Residue replacements in a minibinder against a DUF192 domain-containing protein from Alphaproteobacteria

Target sequence: MQSVPARADRPDFDVIPLTLDRGDGTLIALEVEIASTPLQQQYGLMFVTALADNQGMLFVFPKAAMRSFWMKNTLIPLDMLFFDEAGVLVNSIADVPPRTLSARRSIAPARYVLELNGGSMARFGINGVVRLLLPDSLRSN

Starting binder sequence: QSIEEAIKYAKEMVKEFQNGGRGIDEADDWKNVSKEEKAKFDKLPKKAILKVLDKKYKLTDKQKNKLYKVLFQ

All structures were computed, and every effect on binding was inferred from those models rather than measured.

1. The first variant was F17Q/R22M. Binder F17, in helix 1, lay against target M46. R22, in the following loop, paired its backbone with target Q42 and W70, hydrogen-bonded to T74 and formed a salt bridge with E115. The variant was predicted to bind far worse than the starting design, which remained the reference. Q17 added a hydrogen bond to target N73, but the binder shifted and M22 only grazed W70. Loss of the arginine's polar network was a plausible cause, although the replacements were not separated.

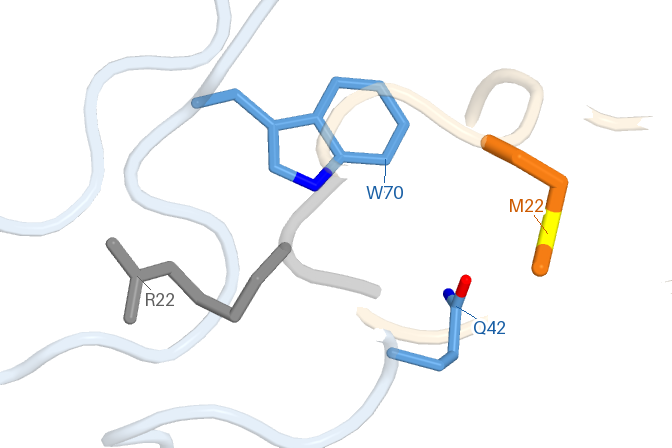
R22M near target Q42 and W70, with the old binder laid onto the new pose, the old side chain gray, the new one orange and target residues blue. Only one of the repeated predictions is pictured each time, with dashes for its possible hydrogen bonds; a bond that most other predictions lack is treated as absent in the text.

2. M13N replaced a helix 1 methionine that rested on target F47 and L75 and made a backbone hydrogen bond to N73. It was computed to be strongly unfavorable. No reliable pose emerged, so new contacts could not be assigned. A short, polar asparagine was probably a poor cover for this hydrophobic patch.

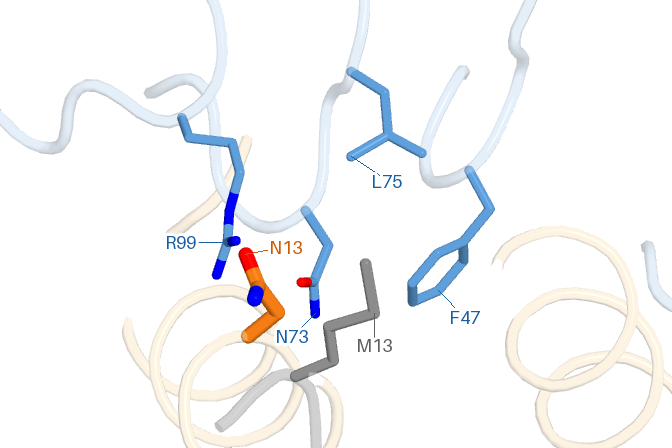
M13N laid onto the earlier design's pose, with target F47, N73, L75 and R99.

3. P45V/A48G altered helix 2, where P45 touched target Y43 and F47, and A48 touched F47. This variant was predicted to bind better and became the reference. V45 reached target M46 as well, G48 made little contact, and binder V52 gained contact with F47, while helix 1 lost some contacts. Helix 2 may have settled more closely on the aromatic surface, but neither replacement could be credited alone.

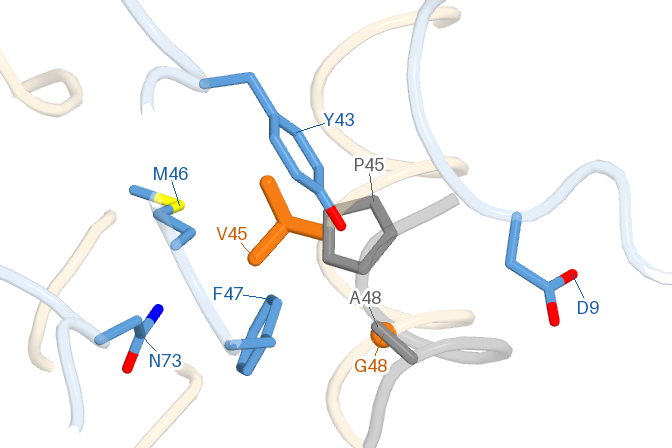
P45V/A48G with target Y43, M46 and F47.

4. K47L replaced a helix 2 lysine at the fringe of target D9. It was expected to hurt considerably. L47 lay against target A8 and D9, and binder M13 and E16 lost their hydrogen bonds to N73. Placing a hydrocarbon instead of a positive charge beside an aspartate may have been costly, although so marginal an original contact hardly explained the size of the effect.

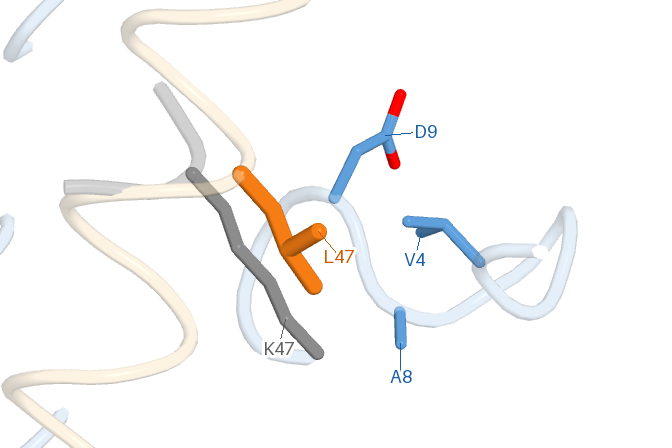
K47L with target A8 and D9.

5. In G48R, the outgoing helix 2 glycine only brushed target Y43 and F47. The computed effect was unfavorable. R48 contacted target D9 and F47 without forming a salt bridge, and binder V52 lost contact with L75. A long side chain may have kept the helix from seating closely.

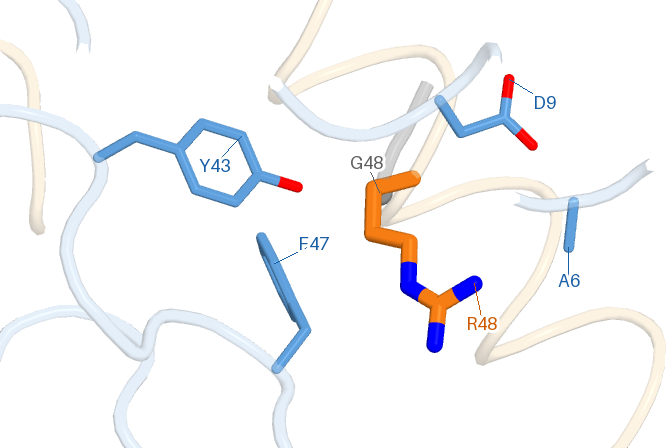
G48R with target D9, Y43 and F47.

6. R22H returned to the loop arginine that engaged target Q42, W70, T74 and E115. Much worse binding was predicted. H22 kept the backbone pairing, hydrogen-bonded to target T74 and E115, and added contacts including F59 and M71, but the salt bridge was gone. A largely neutral histidine apparently could not stand in for a positive charge beside E115, despite the added packing.

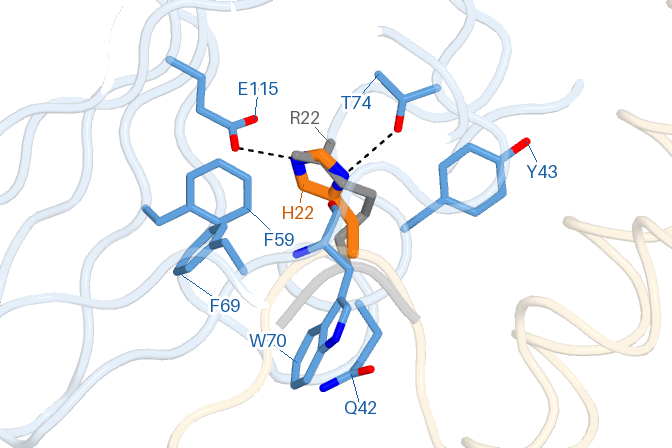
R22H with target Q42, F59, W70, T74 and E115.

7. G20R/G21W replaced two loop glycines whose backbones hydrogen-bonded to target K72 and Q42, respectively. Together they were computed to be highly unfavorable. Both bonds disappeared: R20 made only glancing contacts, and W21 leaned on target W70. Glycine permits backbone angles that strain other residues, so the loop may have needed that freedom at one or both positions.

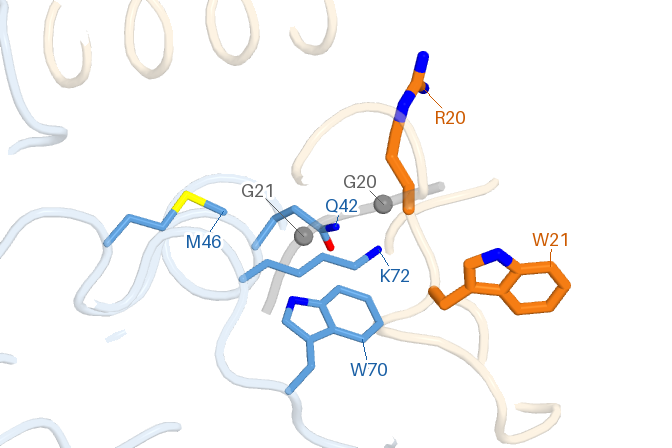
G20R/G21W with target Q42, W70 and K72.

8. R22Y put an aromatic ring in place of the arginine bonded to target Q42, W70, T74 and E115. It was expected to hurt. Y22 lost the whole network and merely skimmed target S68, W70 and K72, suggesting that a rigid, uncharged ring did not suit the site. The contacts did not explain why it fared less badly than histidine.

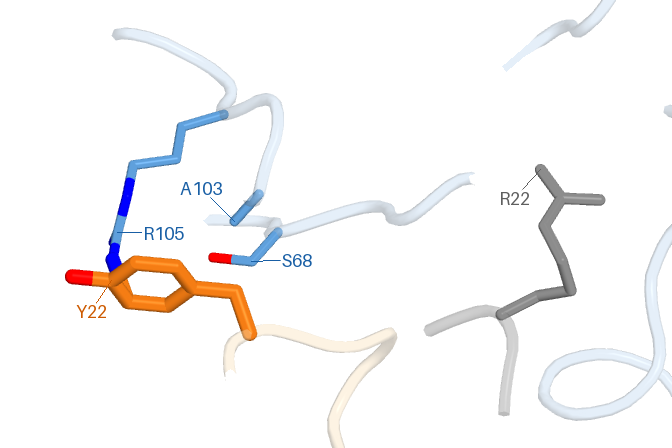
R22Y, with the old binder laid onto the new pose, near target S68, A103 and R105.

9. V45F enlarged the helix 2 residue lying on target Y43, M46 and F47. Predicted binding was essentially unchanged, and the reference kept valine. F45 retained target M46 and F47 and exchanged Y43 for N73. The position seemed to accept either hydrophobic residue, with no reward for extra bulk.

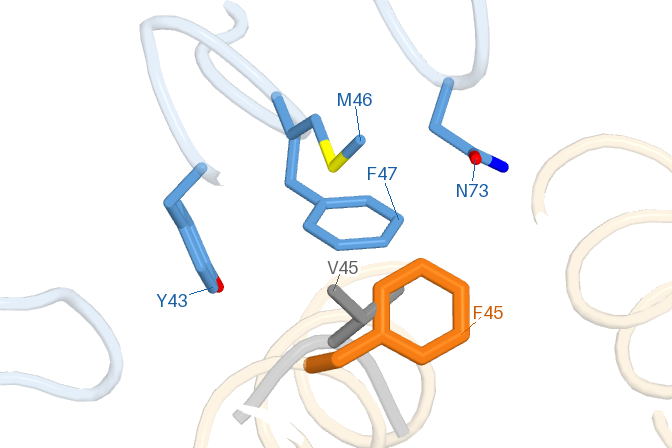
V45F with target Y43, M46, F47 and N73.

10. G23V replaced a loop glycine whose only contact was a backbone hydrogen bond to target Q42. The replacement was computed to be favorable and was carried into the reference. V23 preserved that bond and nestled against target Q41, F59, F61 and F69, while binder R22 regained a backbone bond to Q42. Valine probably filled a vacant, largely aromatic pocket without disrupting the loop.

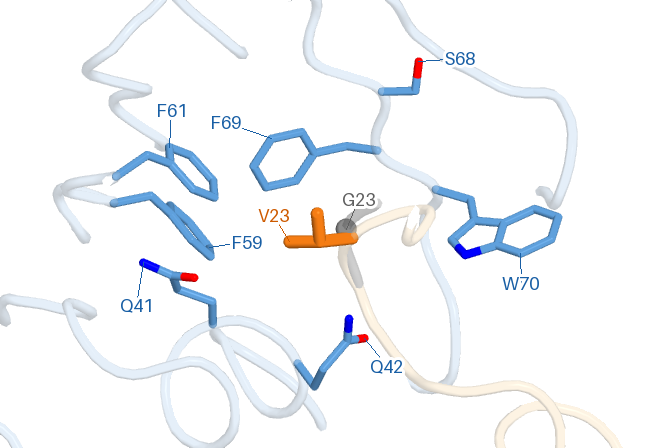
G23V with target Q41, Q42, F59, F61 and F69.

11. Y9F/L44K changed both helices. Y9, in helix 1, touched and hydrogen-bonded to target R99; L44, in helix 2, lay against R10, P11 and Y43. The pair was computed to be about neutral and was not kept. F9 still touched R99 but lacked the hydrogen bond. K44 retained the leucine's contacts and bonded to the backbone of target A8 and R10. Either both replacements were tolerated or their effects cancelled.

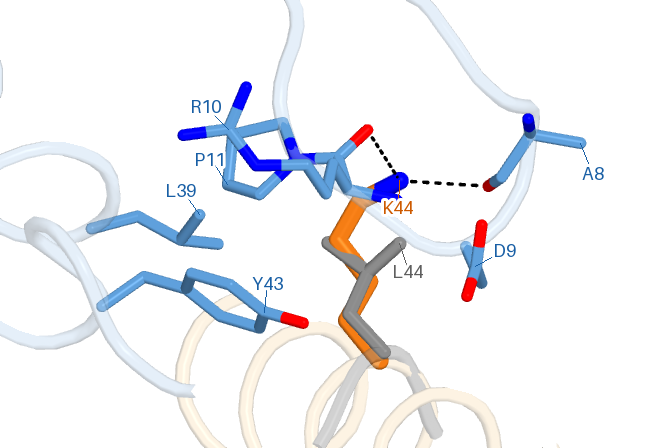
L44K with target A8, R10, P11 and Y43.

12. E12R reversed the charge of a helix 1 residue just within reach of target R99. The variant was predicted to bind worse. R12 brought its positive charge close to R99, and binder E16 lost its hydrogen bond to the backbone of target N73. Repulsion between the arginines was the likely reason.

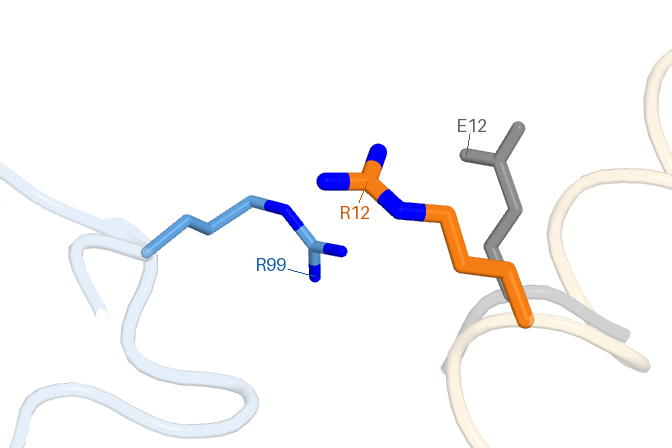
E12R with target R99.

13. In E16D/V33I, the original E16 of helix 1 formed a salt bridge with target R99 and hydrogen bonds with K72 and N73, while loop residue V33 touched P38. The combination was expected to hurt. I33 still met P38, but D16 kept only the backbone bond to K72. Aspartate may have been too short to reach the other partners, though a cost from I33 could not be excluded.

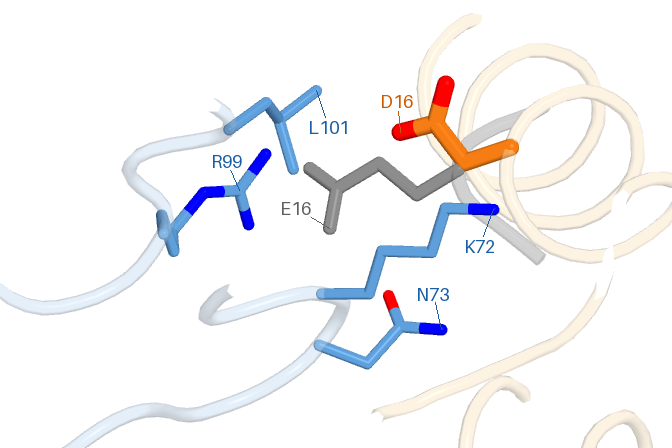
E16D with target K72, N73 and R99.

14. R22K conserved the charge of the loop arginine, which bridged to target E115 and bonded to Q42, W70 and T74. Its computed effect was unfavorable. K22 maintained the salt bridge and backbone pairing but lost the T74 bond and the M46 contact, touching target F59 and F69 instead. Charge alone thus seemed insufficient; arginine's broad guanidinium group could presumably serve more partners at once.

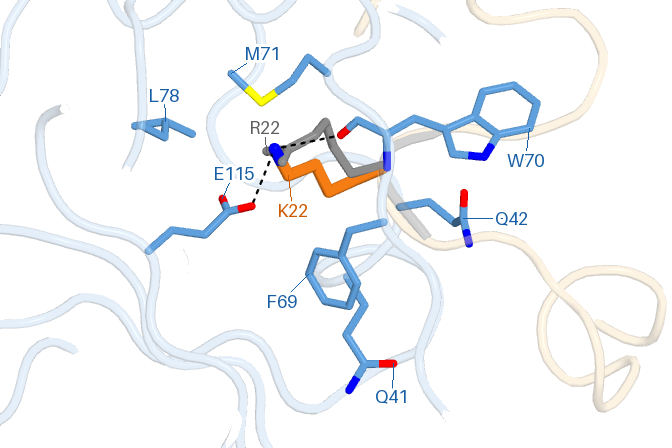
R22K with target Q42, F69, W70 and E115.

15. V52A shortened a helix 2 residue in contact with target F47 and L75. No appreciable change in binding was predicted, and valine was retained. A52 scarcely reached F47 and no longer met L75, implying that these contacts contributed little. Loss of the L75 contact was therefore an unlikely explanation for the G48R result.

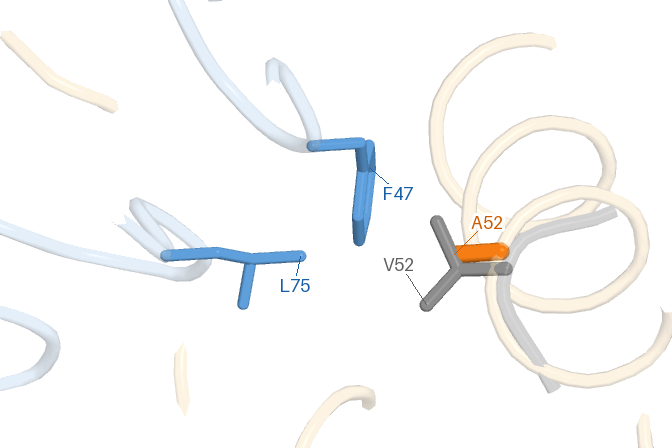
V52A with target F47 and L75.

16. R22K/E26S combined lysine at the E115-binding position with replacement of loop residue E26, which hydrogen-bonded to target S68 and formed a salt bridge with R105. This variant was predicted to bind far worse than the reference. K22 made the same contacts as before, whereas S26 had no stable partner. The larger penalty than for R22K alone suggested that the glutamate's interactions mattered, at least alongside lysine.

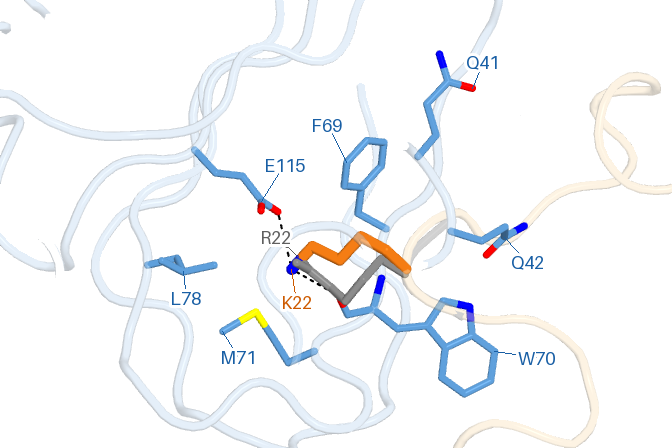
R22K with target Q42, F69, W70 and E115.

17. E16L/L44F replaced the helix 1 glutamate linked to target K72, N73 and R99, and the helix 2 leucine resting on R10, P11 and Y43. The pair was computed to be unfavorable. F44 extended its contacts to target D9 and L39, but L16 kept only the backbone bond to K72, and binder Y9 lost R99. As with E16D, broken polar links were a likely cause, although again a second replacement was present.

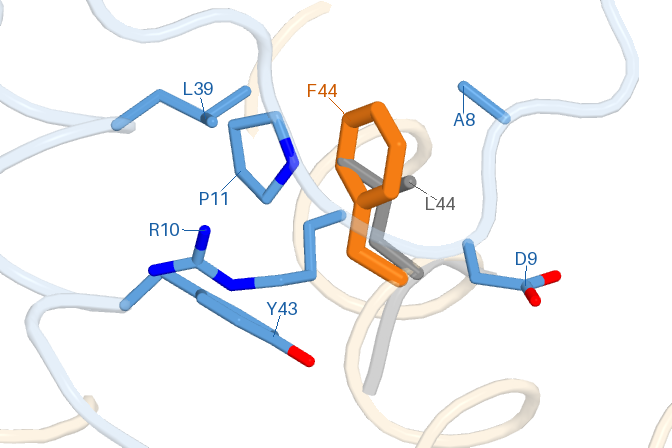
L44F with target D9, R10, P11, L39 and Y43.

18. F17A removed a helix 1 ring that, in the reference, made only light contact with target M46, K72 and N73. It was expected to help and entered the reference. A17 itself touched little, but binder E16 gained packing against target K72 and N73, and I24 against F69, while Y9 lost its packing against R99. Removing an underused bulky group may have let neighboring residues fit more closely.

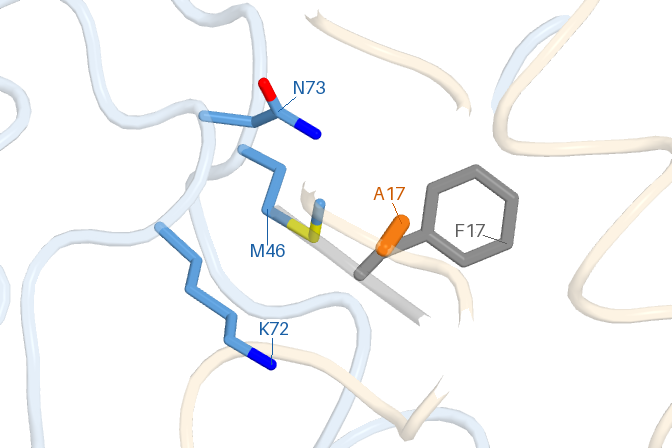
F17A with target M46, K72 and N73.

The best design overall carried F17A/G23V/P45V/A48G. It was predicted to bind far better than the starting design, and its interface was modelled with confidence.

Final binder sequence: QSIEEAIKYAKEMVKEAQNGGRVIDEADDWKNVSKEEKAKFDKLVKKGILKVLDKKYKLTDKQKNKLYKVLFQ

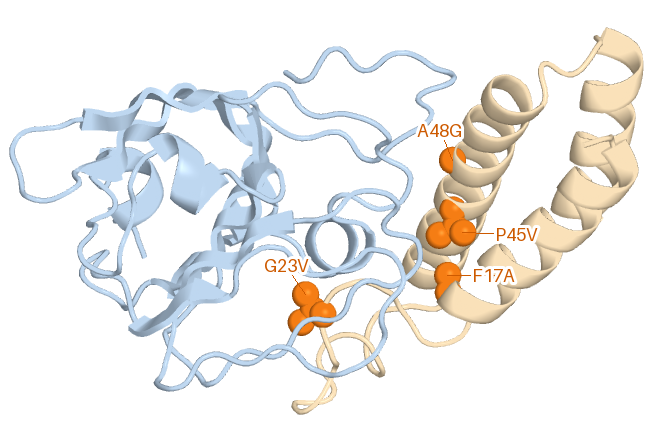
The final complex, with the target pale blue, the binder pale orange and side chains that differ from the start as orange spheres.

The predictions favored a binder anchored by its loop. Arginine at position 22, engaging target T74 and E115 while its backbone paired with Q42 and W70, outperformed every alternative tried. Around it, they favored glycines at 20 and 21, a small hydrophobic residue at 23 beside target F69, and glutamate at 26 facing R105. Binder I24, W30 and F41 also made extensive contacts but were never varied.

In helix 1, the models favored methionine at 13 against target F47, glutamate at 16 reaching N73 and R99, and a small residue at 17. In helix 2, they favored lysine at 47 near target D9, and a hydrophobic residue at 45 together with a small one at 48 over Y43 and F47; position 52 tolerated shortening. They disfavored positive charge near target R99, a short polar residue at 13, leucine at 47, arginine at 48, bulky residues at 20 and 21 together, and additional packing obtained at the expense of a salt bridge.